Researcher: The target is nucleoid-associated protein ThvES_00016890 from Epsilonproteobacteria, or possibly one domain of it: MFGKLGDLDLSEFQNAFTEMQKKVKESEAEAEEKLLKAKAGGGMVEATINGKGEFVDISIDESLSDDFDSLKILLIAVVNDALKMAKEEQKKSAMNIVSNSLGGMR

The starting binder is a nanobody, numbered sequentially along its chain: QVQLQESGGGLVQAGGSLRLSCAVSGIFISDYDPYWYRQAPGKQRELVAIITTYDNTLYADSAKGRFTISRDNTKNTVYLQMDNLKPEDTAVYYCNAADDDGSYWGQGTQVTVSS

Backbone model:
């Protein structure tokens, strides 16, 4: 009796756990491919960050080449905004994985 | 018709405070990044303060610790609180609202700080 009920409960738990691990790995791969863009100064400075929180590009308008003070302010703006975007994206992905795993158990 | 109108400037003694307002019409300020700039006689216009898309505030070194940018989206208004004013802060102050496509400028308000 224990083996049959235990086998059913253990088997469903193992399947749910395996599917959760698979979804975590897929989410990590998707995060790396997802690009988020922060802009400041009407687009004079732009930063592109992926869902893993890695910067992949910074774009600076030539009008800032001799305005070092403005460049510093706008760079800090885009870096801080991009980091916040990546954190929010990571938080959403983690919550979705947890919710879907619990919903899969019925 | 988009209009940005600054107010609250004037003459103040060193160490004093002023609060600038920028009333916005024709657009919603919540859709733009607000900026304050200033231009002293014989100098280039300089960035003073910004609110970023994610509501972070940043300031020029000359303004840090003394100036505070804020906005009230329900009043469609941007503010600059200026404390511990110095003669070096004497300038025309401009409100600017910017997005990816361009920007809108106010006419400016004069701030004069006497020693």
């Amino acid at each position: 009796m224990f083996g049959k009920l235990g086998d059913l409960d253990l088997s469903e738990f193992q399947n749910a756990f395996t599917e959760m691990q698979k979804k975590v790995k897929e989410s990590e791969a998707e995060a790396e491919e997802k690009l988020l863009k922060a802009k400041a100064g009407g687009g004079m400075v732009e930063a592109t960050i992926n869902g893993k929180g890695e910067f992949v590009d910074i774009s600076i308008d030539e009008s800032l080449s001799d305005d070092f003070d403005s460049l510093k302010i706008l760079l800090i703006a885009v870096v801080n905004d991009a980091l916040k975007m990546a954190k929010e994206e990571q938080k959403k992905s983690a919550m979705n994985i947890v919710s879907n795993s619990l919903g899969g158990m019925r | 018709q988009v209009q940005l109108q600054e107010s609250g400037g004037g003459l103040v003694q060193a160490g004093g405070s002023l609060r600038l307002s920028c009333a916005v019409s024709g657009i919603f300020i919540s859709d733009y990044d607000p900026y304050w700039y200033r231009q002293a006689p014989g100098k280039q216009r300089e960035l003073v303060a910004i609110i970023t898309t994610y509501d972070n505030t940043l300031y020029a070194d000359s303004a840090k610790g003394r100036f505070t940018i804020s906005r009230d989206n329900t009043k469609n208004t941007v503010y600059l609180q200026m404390d511990n004013l110095k003669p070096e802060d004497t300038a025309v102050y401009y409100c600017n609202a910017a997005d990816d496509d361009g920007s809108y400028w106010g006419q400016g308000t004069q701030v004069t700080v006497s020693s």

Where does it sit?

Modeller: Every structure and outcome here is a computed prediction, and none is measured. The site is a helical face of the target, from Ser70 to Met85, plus a strand and loop from Lys39 to Gly42. The binder's CDR2 and framework Leu47 lie against the helical face. Its CDR1 Tyr35 meets target Gly41, and its CDR3 Asp100 pairs with target Lys39.

Researcher: Going by the predictions, would I regret ordering Ile50→Phe?

Modeller: Probably; predicted binding gets worse. Ile50, in CDR2, only grazes the target's Ile73 and Leu74. With Phe, the binder has no reliable placement, so light contact may not mean there is room for a ring.

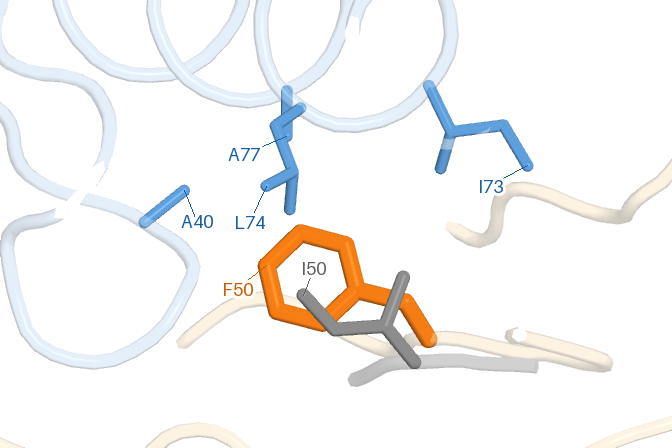
Ile50→Phe near target Ile73, Leu74 and Ala77, with the old side chain gray, the new one orange and target residues blue. Dashes in these pictures mark polar contacts in a single prediction; the text counts only contacts that most of the models share.

Researcher: Where does Thr52→Lys land relative to the baseline, our best design so far?

Modeller: Below it in predicted binding. CDR2's Thr52 rests on target Ala77 and hydrogen-bonds to Asp81. Lys could in principle pair with that acid, but the complex becomes uncertain. Its long chain likely fits poorly where a short hydroxyl already reaches.

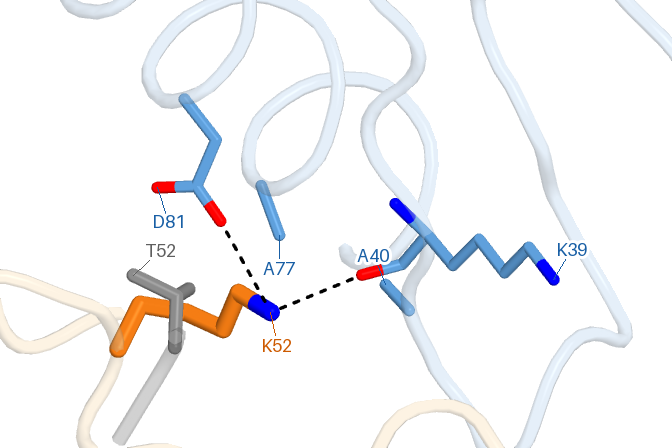
Thr52→Lys with target Lys39, Ala40, Ala77 and Asp81.

Researcher: Might Asn56→Ser + Asp100→Ile be expected to bind more poorly?

Modeller: Yes, poorer binding is expected, with no dependable pose. CDR2's Asn56 hydrogen-bonds to target Asp81, and Asp100 forms a salt bridge with target Lys39. Ser is shorter and Ile has no charge, so either could be responsible.

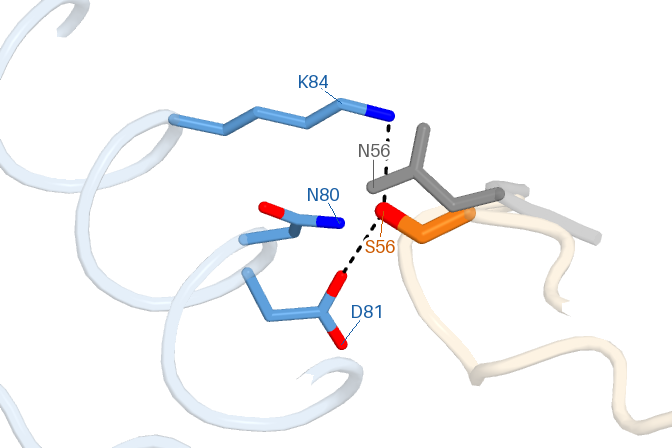
Asn56→Ser with target Asn80, Asp81 and Lys84.

Researcher: Could you say whether Tyr54→Ile is favourable for predicted binding?

Modeller: It is unfavourable. CDR2's Tyr54 lies against the target's Asp81, Lys84 and Met85, with a backbone hydrogen bond to Lys84. Ile leaves the placement in doubt. It is hydrophobic, but branching next to the backbone may be awkward here.

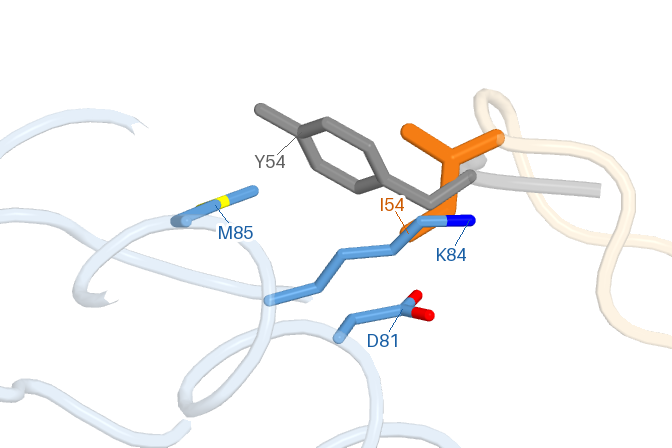
Tyr54→Ile with target Asp81, Lys84 and Met85.

Researcher: Is my colleague right to expect weaker binding from Ile50→Tyr + Asp99→Thr?

Modeller: Yes, it is predicted to be weaker, and no clear pose emerges. CDR3's Asp99 only brushes target Gly42. Tyr puts a ring at position 50, as Phe does, so crowding is plausible, though the two swaps cannot be separated.

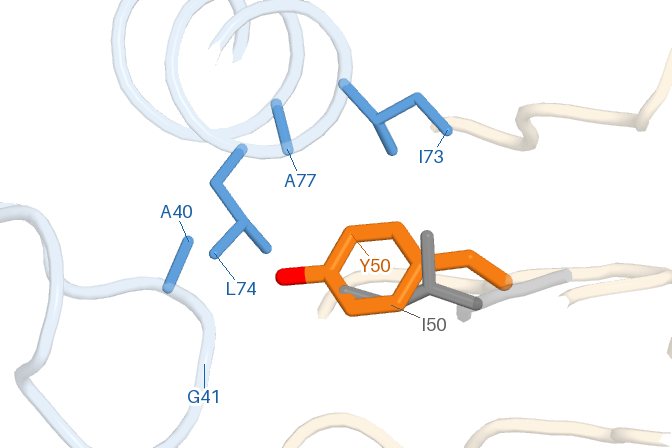
Ile50→Tyr with target Ala40, Gly41, Ile73, Leu74 and Ala77.

Researcher: Is Asn56→Arg an order I'd regret?

Modeller: Probably; modelled binding falls. Asn56 offers target Asp81 a compact hydrogen-bond partner, and with Arg the binder finds no convincing position. Arg may be too long, and its charge may sit badly near target Lys84.

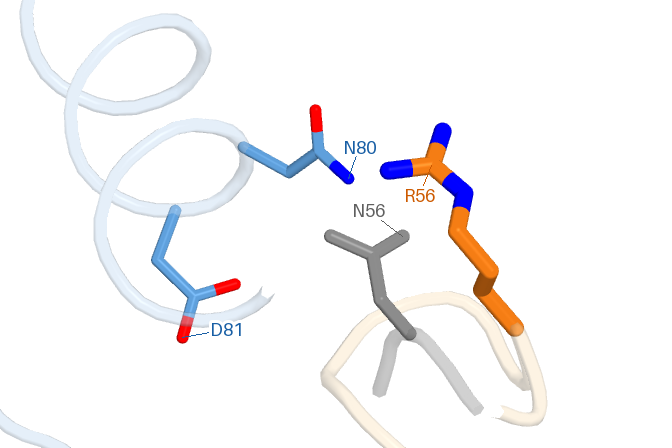
Asn56→Arg with target Asn80 and Asp81.

Researcher: How does Leu58→Phe + Asp100→Asn compare with the baseline?

Modeller: It falls below in predicted binding, with an uncertain pose. CDR2's Leu58 covers a hydrophobic patch formed by the target's Ile73, Ile76 and Ala77. Phe adds bulk there, while Asn removes the charge that pairs with target Lys39. Either might do harm.

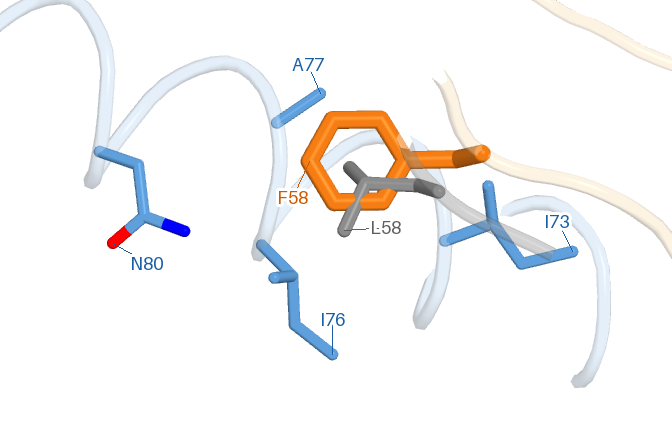
Leu58→Phe with target Ile73, Ile76, Ala77 and Asn80.

Researcher: Should I expect poorer binding from Leu58→Val?

Modeller: No; it is predicted to bind far better and becomes the baseline. Val covers the same target Ile73, Ile76 and Ala77, but its surroundings shift. Binder Ile50 now rests on Ala77 as Thr52 leaves it, and binder Asn56 meets target Asn80. The smaller side chain may let CDR2 settle more snugly, despite bringing binder Lys64 near the like-charged target Lys72.

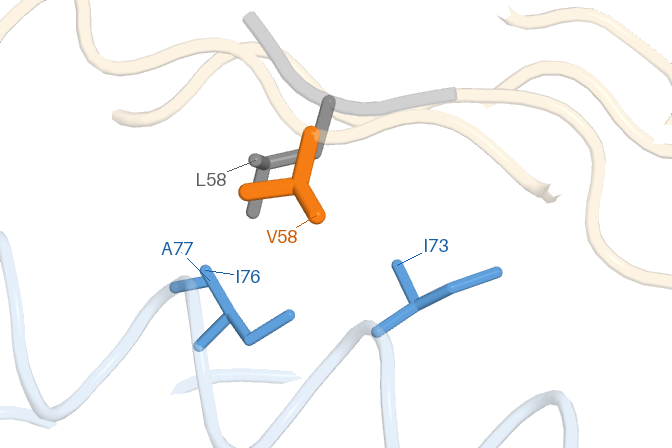
Leu58→Val with target Ile73, Ile76 and Ala77.

Researcher: Do the predictions favour Thr52→Arg + Asp100→Glu?

Modeller: No, the pair is strongly unfavourable, with no trustworthy placement. Thr52 now sits against target Asp81 and hydrogen-bonds to it. Glu keeps the charge needed for target Lys39, so I suspect the long Arg, recalling Lys at 52, but this round does not isolate it.

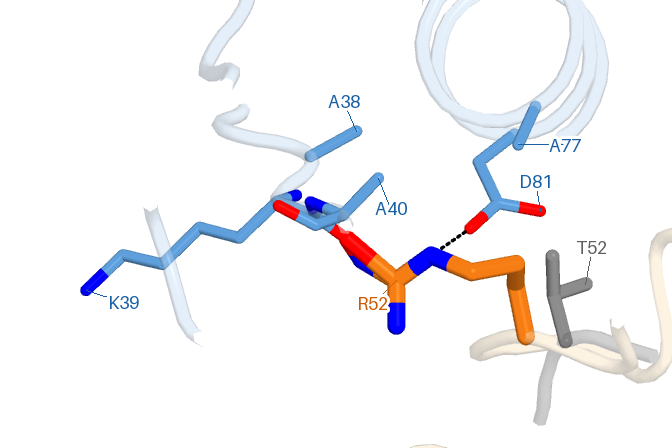
Thr52→Arg with target Ala38, Lys39, Ala40, Ala77 and Asp81.

Researcher: Would a colleague be right to expect Tyr35→Leu + Val58→Phe to bind less well?

Modeller: Yes, predicted binding is far weaker, and the pose is unresolved. Tyr35 lies on target Gly41 and hydrogen-bonds to its backbone, which Leu's side chain cannot do. Phe may also overfill the space Val58 occupies. Both could contribute.

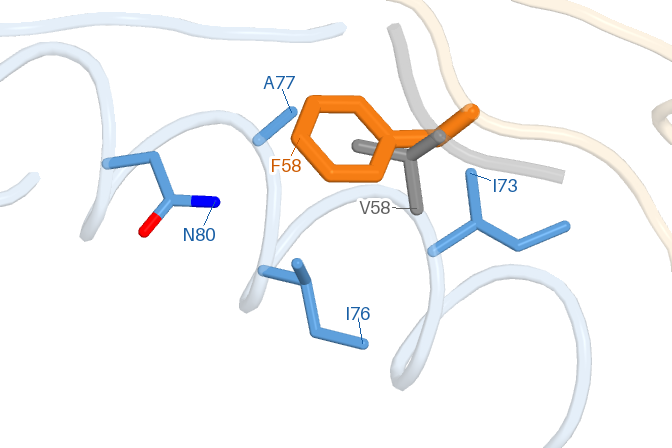
Val58→Phe with target Ile73, Ile76, Ala77 and Asn80.

Researcher: Would I regret choosing Thr52→Arg + Tyr54→Phe?

Modeller: Probably; computed binding drops sharply, without a settled pose. Phe keeps the ring that lies against target Asp81, Lys84 and Met85, losing only a hydroxyl. Replacing Thr52's short link to Asp81 with Arg seems the likelier problem, though Phe is not cleared.

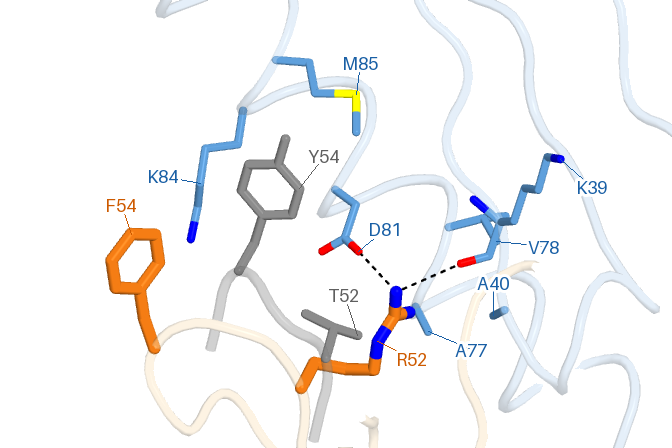
Thr52→Arg + Tyr54→Phe with target Ala77, Asp81, Lys84 and Met85.

Researcher: Where does Tyr54→Asp land?

Modeller: Far below the baseline in predicted binding, with its placement unclear. Asp gives up the nonpolar surface that Tyr presents to target Met85 and the stem of Lys84. It also puts a negative charge near target Asp81, which may repel it.

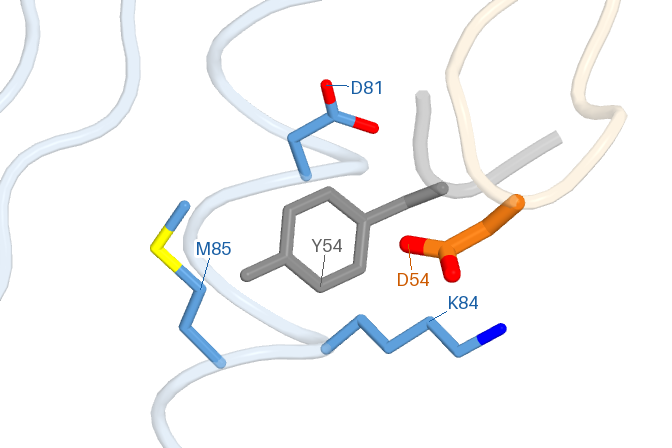
Tyr54→Asp with target Asp81, Lys84 and Met85.

Researcher: Might Ile50→Leu + Tyr59→Lys be expected to weaken binding?

Modeller: Yes, much poorer binding is expected. Yet Leu50 still rests on target Ala77, and CDR2's Lys59 skims target Ile73 just as Tyr does. Binder Lys64 is even clear of target Lys72 now. The contacts do not explain this loss.

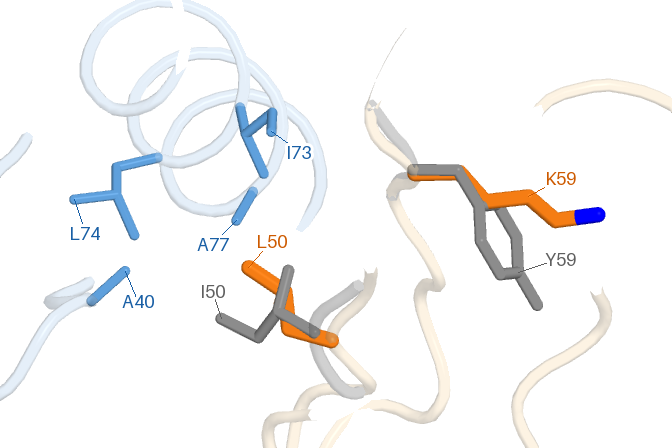
Ile50→Leu + Tyr59→Lys with target Ala40, Ile73, Leu74 and Ala77.

Researcher: Is Ile50→Val a favourable change?

Modeller: It is about neutral for predicted binding, so the baseline keeps Ile. Val is one carbon smaller and trades firm contact with target Ala77 for a light touch on Ile73 and Ala77. Keeping a branch beside the backbone may matter more than that extra reach.

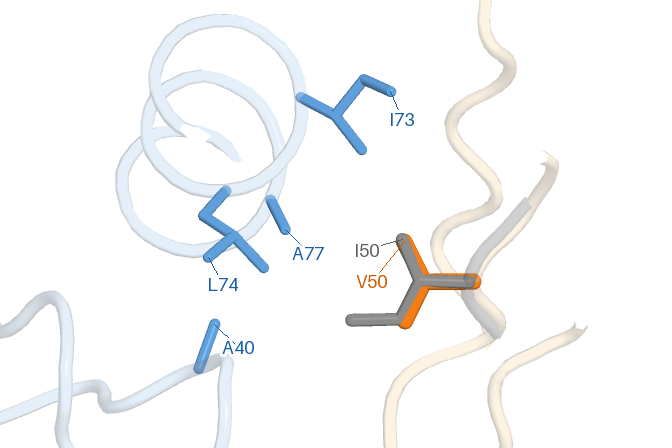
Ile50→Val with target Ala40, Ile73, Leu74 and Ala77.

Researcher: My colleague expects Tyr54→Leu + Asn56→Thr to bind more poorly. Do you agree?

Modeller: No, it is predicted to bind more strongly, and both swaps enter the baseline. Leu54 keeps Tyr's contacts with target Asp81, Lys84 and Met85, including the backbone hydrogen bond, so a ring is not essential. Thr56 gives up target Asn80 but hydrogen-bonds to Lys84 as well as Asp81. That added bond may help, though neither swap can take sole credit.

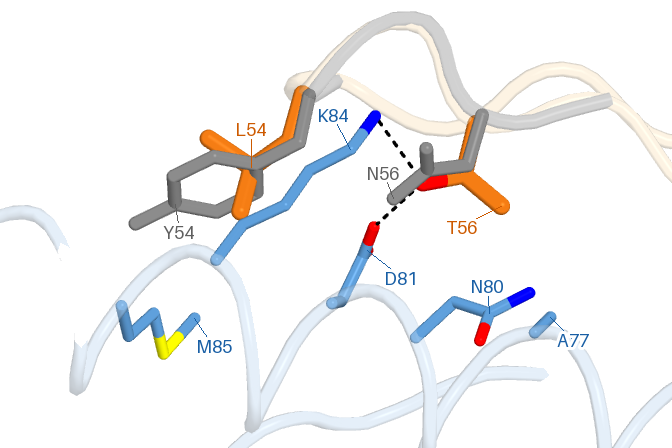
Tyr54→Leu + Asn56→Thr with target Asn80, Asp81, Lys84 and Met85.

Researcher: Is Pro34→Leu + Asp100→Glu + Ser103→Asn something I'd regret ordering?

Modeller: No, predicted binding improves, and all three carry forward. Glu100 keeps Asp's contact and salt bridge with target Lys39. Position 34 in CDR1 and position 103 in CDR3 make no lasting target contact before or after. Glu's reach or altered loop shapes might help, but the contacts leave the gain unexplained.

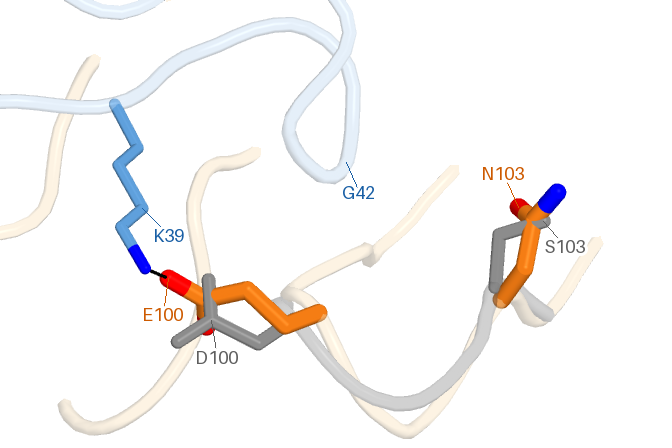
Asp100→Glu + Ser103→Asn with target Lys39 and Gly42.

Researcher: Where does Ile50→Gln + Val58→Leu stand against the baseline?

Modeller: Far below it in predicted binding, with no credible pose. Gln brings a polar amide to the spot where Ile50 meets target Ala77. Leu reverses the earlier helpful swap over target Ile73, Ile76 and Ala77. Both plausibly disturb the same hydrophobic patch.

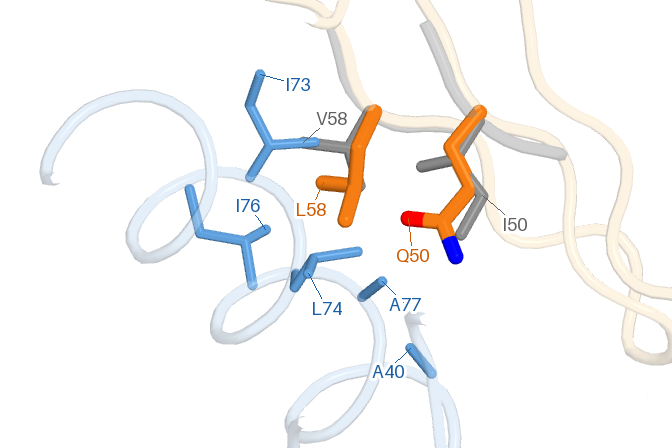
Ile50→Gln + Val58→Leu, laid onto the earlier design's pose, with target Ile73, Leu74, Ile76 and Ala77.

Researcher: Which design comes out best overall?

Modeller: The one carrying Pro34→Leu + Tyr54→Leu + Asn56→Thr + Leu58→Val + Asp100→Glu + Ser103→Asn. It has a confidently modelled interface and is predicted to bind far better than the start: QVQLQESGGGLVQAGGSLRLSCAVSGIFISDYDLYWYRQAPGKQRELVAIITTLDTTVYADSAKGRFTISRDNTKNTVYLQMDNLKPEDTAVYYCNAADEDGNYWGQGTQVTVSS

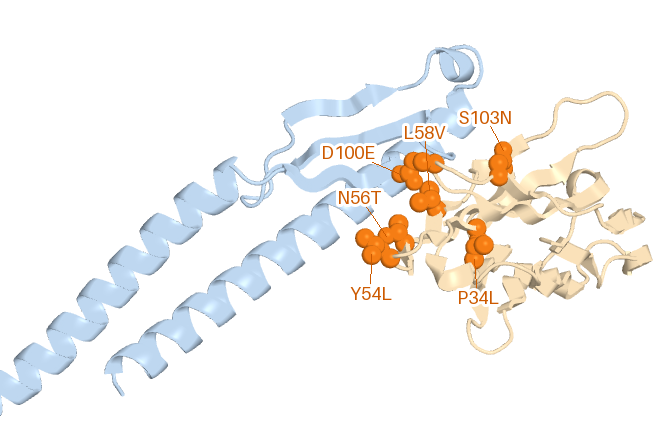
The whole final complex, with the target pale blue, the binder pale orange and side chains that differ from the start as orange spheres.

Researcher: So what does this target want from a binder?

Modeller: The predictions favour compact hydrophobic side chains over the target's Ile73, Leu74, Ile76 and Ala77. The binder supplies Leu47, Ile or Val at 50, and Val at 58, the clearest single gain. Further along, they favour short hydrogen-bonding residues, Thr52 and Thr56, facing target Asp81, with Thr56 also reaching Lys84. Beside them, Leu or Tyr at 54 covers target Lys84 and Met85.

At the edges, the best model has binder Tyr35 bonded to the backbone of target Gly41, and binder acids paired with target lysines: Glu100 with Lys39, and framework Asp61 with Lys72. Leu47 and Asp61 are never varied, so their roles rest on the model's contacts alone.

The predictions argue against Phe at 50, Lys at 52, Arg at 56, and Ile or Asp at 54. On evidence from combined swaps only, they also discourage Tyr, Leu or Gln at 50, Arg at 52, Phe at 58, replacing Tyr35 and removing the charge at 100.